Designing a nanobody against a YdhG-like domain-containing protein

A tyrosine on a target loop is the landmark of this site, contacted by all three CDRs of the starting nanobody and by its framework. The target is a YdhG-like domain-containing protein.

Target sequence: MDKSKIQFKTIDDYIAPFPKNVRNILKELRLAIKETAPKVEETISYGIPTFDLNGRHLVHFAAYKNHIGFYPTQSGIQTFKNDLSSFKTSTGTIQFPLNKPIPFDLIKKIVKFRVKETESRKE

Starting nanobody: EVQLVESGGGLVQPGRSLTLSCAASGSTFGNLPAGWYRQAPGKQRELVAAIIDDGTFYADSVKGRFTISRDNAKNSIYLQMNSLRPEDTALYYCARAKGIDSPFDYWGQGTQVTVSS

The structures and binding effects described here all come from computational prediction, with nothing measured at the bench. Numbering runs sequentially along each chain and follows no antibody scheme.

The tyrosine is target Y46, surrounded by binder P33, L47, A50, I52, A97 and F104. CDR2 also reaches the target loop from S90 to T93, while CDR3 meets target H57, H60 and R121. Each mutant is made from, and compared with, the best design so far, the incumbent.

1. D53Y in CDR2 reduces predicted binding, and the starting design stays. The aspartate hydrogen-bonds to target S90 and T93 and to the backbone of G92 and T93. Tyrosine lies against target T73, T91 and G92 without making those bonds, which suggests that packing is a poor substitute on this polar loop.

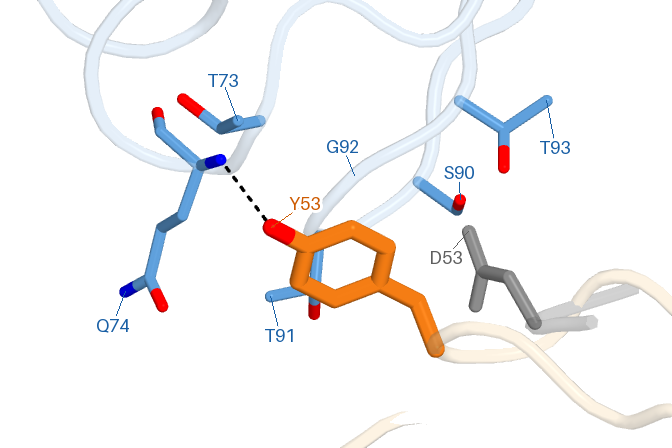
Binder D53Y, with the old side chain gray and the new one orange, beside target T73 and S90 to T93 in blue. The close-ups each come from a single predicted structure, whose polar contacts are dashed; a bond that most other predictions lack is treated as absent in the text.

2. With G99D in CDR3, predicted binding is essentially unchanged, so the edit is not kept. The new carboxylate forms salt bridges with target R56 and R121. However, the pose shifts and CDR3 loses backbone hydrogen bonds to target Y46 and H60, possibly cancelling the gain.

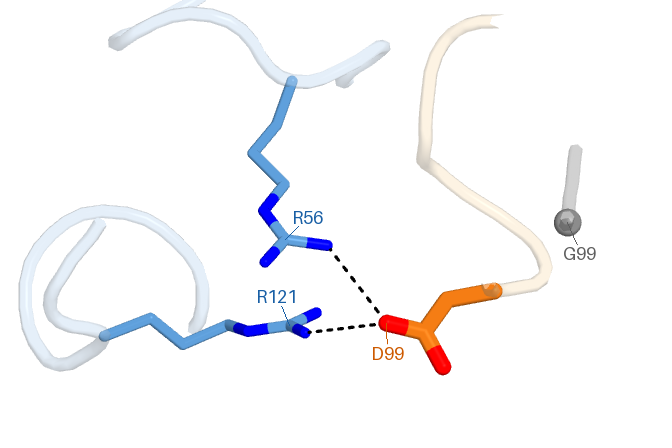
Binder G99D with target R56 and R121.

3. D101T in CDR3 sharply reduces predicted binding and is discarded. In the incumbent, D101 pairs its backbone with that of target H57 and its charge with target R121. The mutant cannot be placed reliably on the target, so the loss of an anchor is only a plausible explanation.

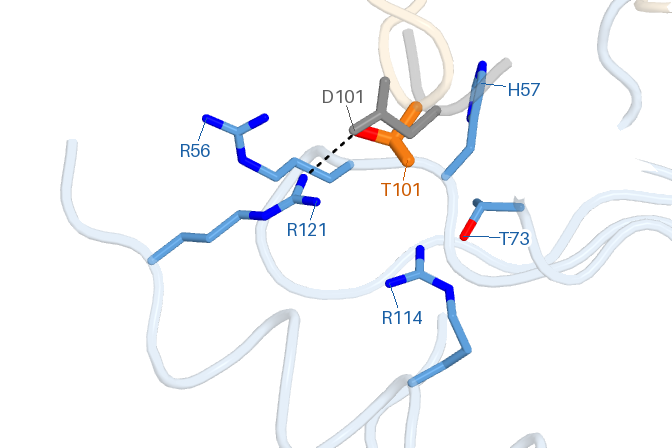
Binder D101T with target R56, H57, T73, R114 and R121.

4. I100D in CDR3 improves predicted binding and gives a new incumbent. Isoleucine rests on target H60, Y71 and T73. Aspartate keeps the T73 contact and hydrogen-bonds to the backbone of target Q74, in a helix. A carboxylate is a good partner for an exposed backbone amide, which may outweigh the lost packing and the lost backbone bonds to target Y46 and H60.

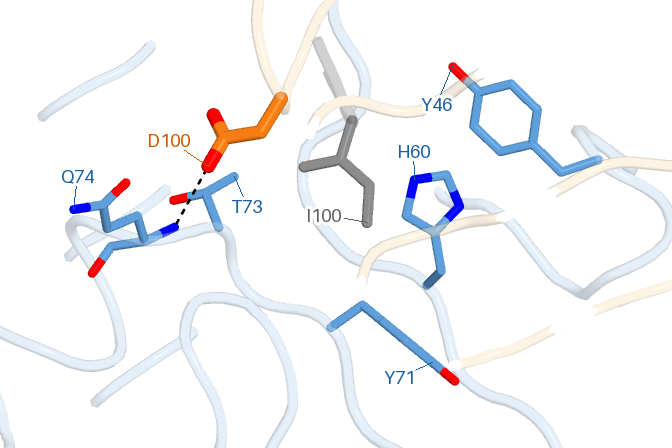
Binder I100D with target Y46, H60, Y71, T73 and Q74.

5. When G55A in CDR2 is combined with G99D, predicted binding is improved, and both edits carry forward. Alanine puts a methyl against target Y71, which glycine only grazes, and D99 forms a salt bridge with target R56. Binder D53 and D54 also redistribute their hydrogen bonds along the target's S90 loop. Neither edit is tested alone in this background, so the credit belongs to the pair.

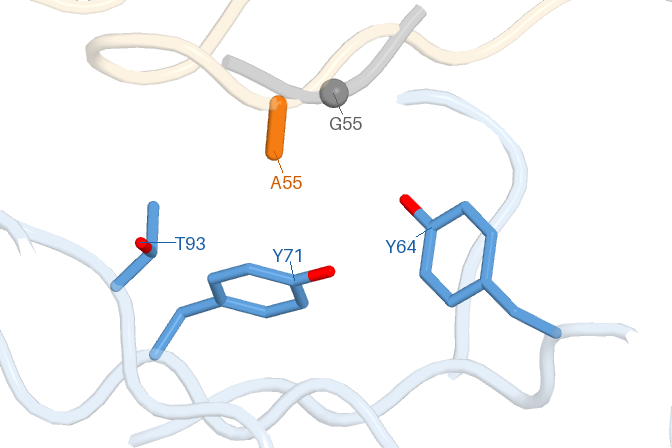
Binder G55A with target Y64, Y71 and T93.

6. N31G in CDR1 together with D101Y reduces predicted binding, and neither is kept. Glycine gives up a contact with target T91. Y101 retains the backbone pairing with target H57 and hydrogen-bonds to R121, but loses the salt bridges that D101 now makes with target R56, R114 and R121. The missing charge is a likely cause, though either edit could contribute.

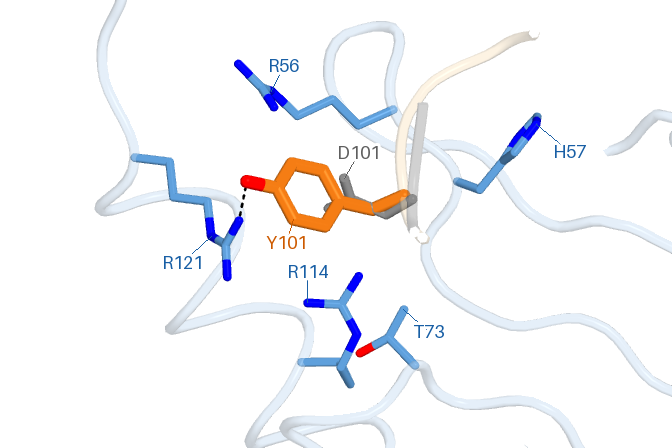
Binder D101Y with target R56, H57, T73, R114 and R121.

7. D99Q leaves predicted binding about level, and D99 stays. Glutamine replaces the salt bridge to target R56 with hydrogen bonds to R56 and R121. A neutral polar partner for these arginines seems sufficient at this CDR3 position.

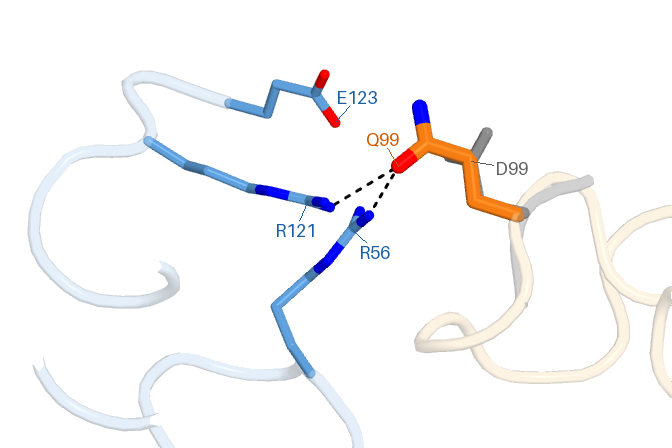
Binder D99Q with target R56, R121 and E123.

8. The mutant carrying F57N in CDR2 and F104Y in CDR3 is predicted to bind much like the incumbent, which remains. N57 still touches target I48 but exchanges packing against Y71 for hydrogen bonds to target Y64 and the Y46 backbone. Y104 loses the phenylalanine's contact with target Y46. The polar gains may balance the packing losses, but the two edits cannot be separated.

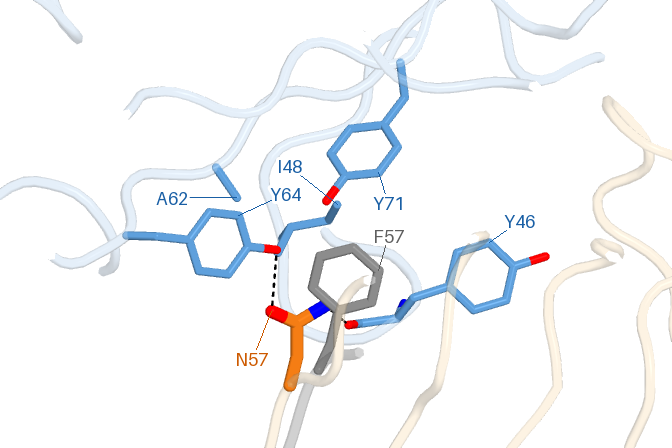
Binder F57N with target Y46, I48, A62, Y64 and Y71.

9. Pairing D53S with D101Y reduces predicted binding, so both are dropped. Serine scarcely reaches the target's S90 loop, and tyrosine again forfeits the arginine salt bridges. Neighbouring binder D100 also lets go of target T73 and Q74. With polar contacts lost in both CDR2 and CDR3, neither edit can take the blame alone.

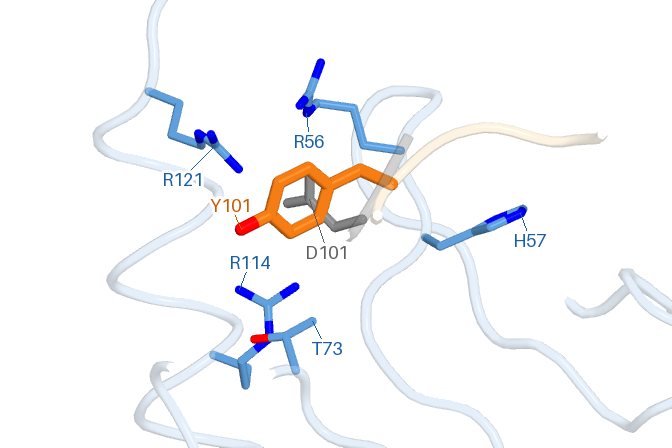
Binder D101Y alongside target R56, H57, T73, R114 and R121.

10. With A50Y and D53L, both in CDR2, predicted binding is greatly reduced and the incumbent holds. No dependable complex emerges to explain why. A tyrosine could crowd target Y46 where the small A50 fits, and a leucine side chain cannot make the hydrogen bonds of D53, but these causes remain conjecture.

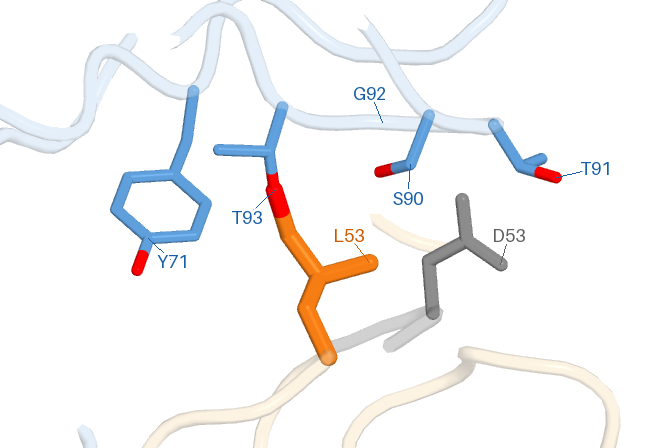
Binder D53L with target Y71 and S90 to T93.

11. P103S in CDR3 makes no appreciable difference to predicted binding and is set aside. Proline only brushes target G55 and H57, and serine only brushes H57, so little contact is lost or gained.

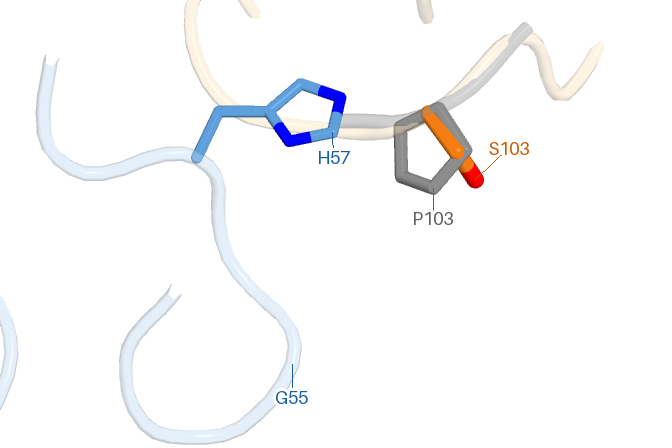
Binder P103S with target G55 and H57.

12. The CDR2 edits I52L and D53E together reduce predicted binding and are not retained. Leucine keeps the contact with target Y46 and adds Y71. Glutamate preserves the charge but loses the hydrogen bonds to the target's S90 loop, and binder D54 loses its own. The longer side chain may misplace the carboxylate, although an effect of L52 is not excluded.

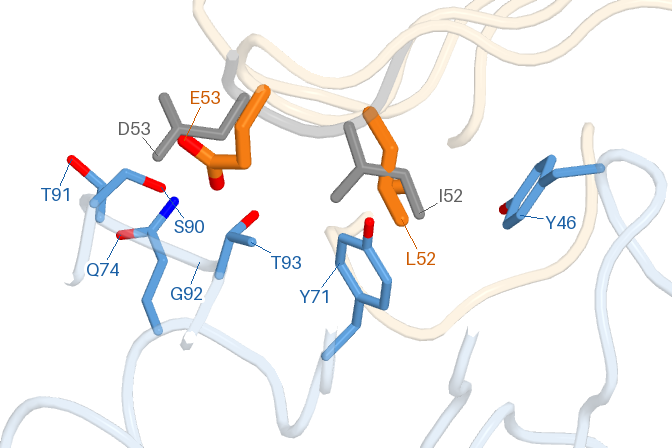
Binder I52L and D53E with target Y46, Y71 and S90 to T93.

13. For D53T alone, predicted binding is reduced, and the aspartate stays. Threonine still sits against target T91 and G92, but the hydrogen bonds from this position disappear, as does the one from binder D54 to target T93. A small polar side chain apparently cannot reproduce the way aspartate engages this loop.

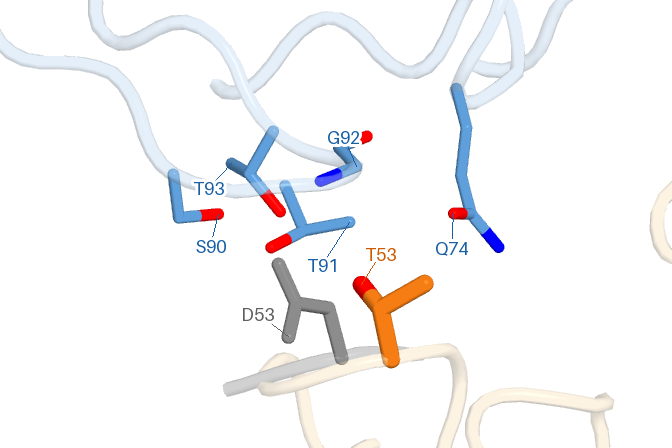
Binder D53T with target Q74 and S90 to T93.

14. P103I improves predicted binding, and this mutant becomes the incumbent. Isoleucine packs against target G55, R56 and H57, a surface that proline hardly reaches. The added contact seems to outweigh two losses, the salt bridge from binder D60 to target K9 and the packing of binder F104 against target Y46.

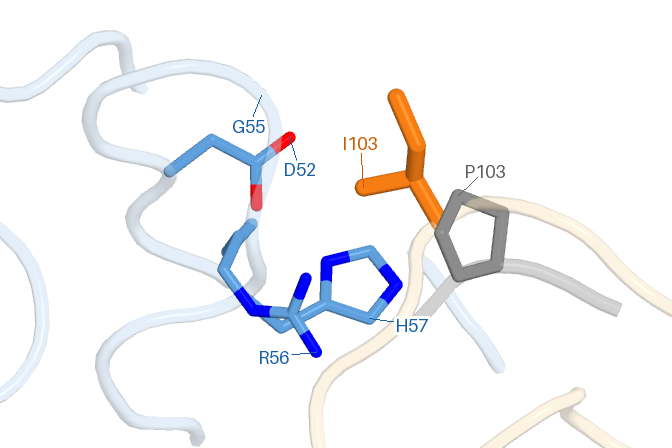
Binder P103I with target D52, G55, R56 and H57.

15. I103N reduces predicted binding, leaving isoleucine in place. Asparagine hydrogen-bonds to target H57 but gives up the packing across G55 to H57. Binder S102 and F104 regain contacts with target Y46 without making up the difference, which points to the value of nonpolar contact at position 103.

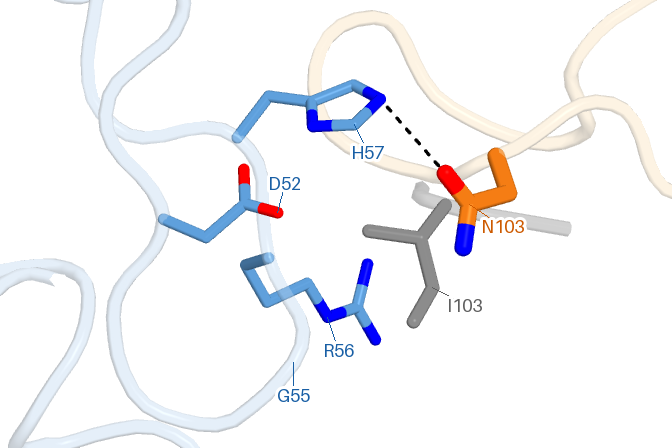
Binder I103N with target D52, G55, R56 and H57.

16. With I103V, predicted binding is reduced and the incumbent stands. Valine is nonpolar and branched like isoleucine, but it is one carbon shorter and makes only glancing contact with target H57. Reach therefore appears to matter as well as hydrophobicity.

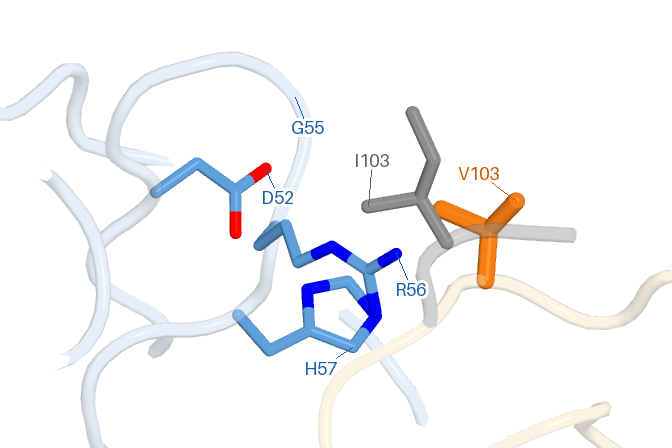
Binder I103V with target D52, G55, R56 and H57.

17. T56P in CDR2 leaves predicted binding effectively unchanged and is not adopted. Both residues hydrogen-bond to target Y64 through their backbone, probably the reason the side chain matters little here.

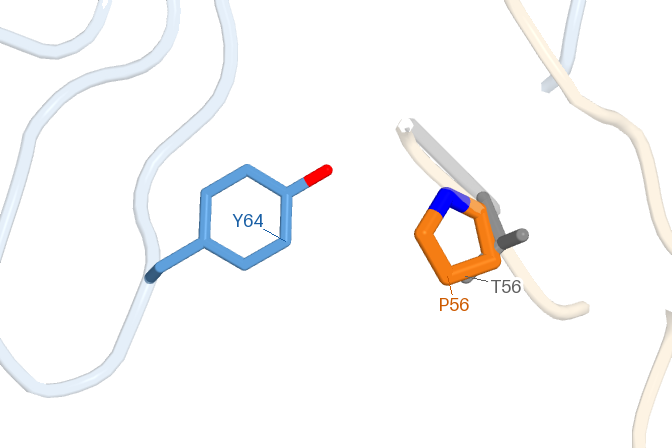
Binder T56P with target Y64.

The best design overall is mutant 14, which carries G55A, G99D, I100D and P103I. Its predicted binding is greatly improved over the start, and its interface is modelled with confidence.

Final nanobody: EVQLVESGGGLVQPGRSLTLSCAASGSTFGNLPAGWYRQAPGKQRELVAAIIDDATFYADSVKGRFTISRDNAKNSIYLQMNSLRPEDTALYYCARAKDDDSIFDYWGQGTQVTVSS

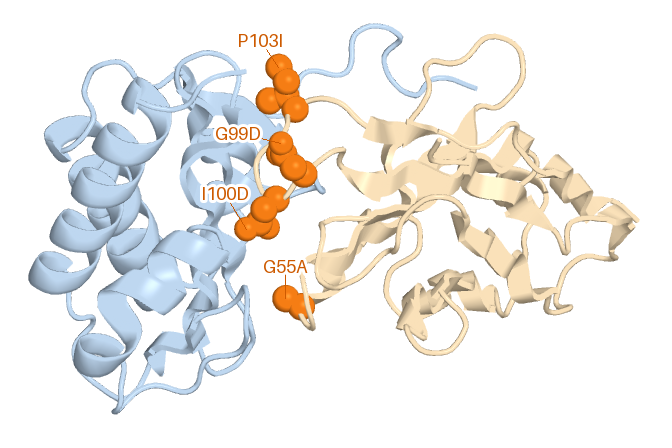
The final complex, with the target pale blue, the binder pale orange and the side chains that differ from the start as orange spheres.

The predictions favor a binder that combines nonpolar packing with well-placed acidic groups. Binder P33, L47, A50 and I52 enclose target Y46, while A55 and F57 cover target Y71, though none of these is tested in isolation. In CDR2, aspartate is preferred at 53, where it joins D54 in hydrogen-bonding to the target's S90 loop. In CDR3, the favored residues are aspartate at 100 for the target Q74 backbone, aspartate at 101 for target R56, R114 and R121, and isoleucine at 103 to reach target G55 to H57.

Binder position 99 accepts aspartate or glutamine, and 56 accepts threonine or proline, with little predicted change. The predictions argue against shorter or polar side chains at 103, and they give some reason to be wary of bulk at 50. Above all, they disfavor replacing binder D53 or D101: every mutant that does so is predicted to bind less well, even when the substitution looks conservative.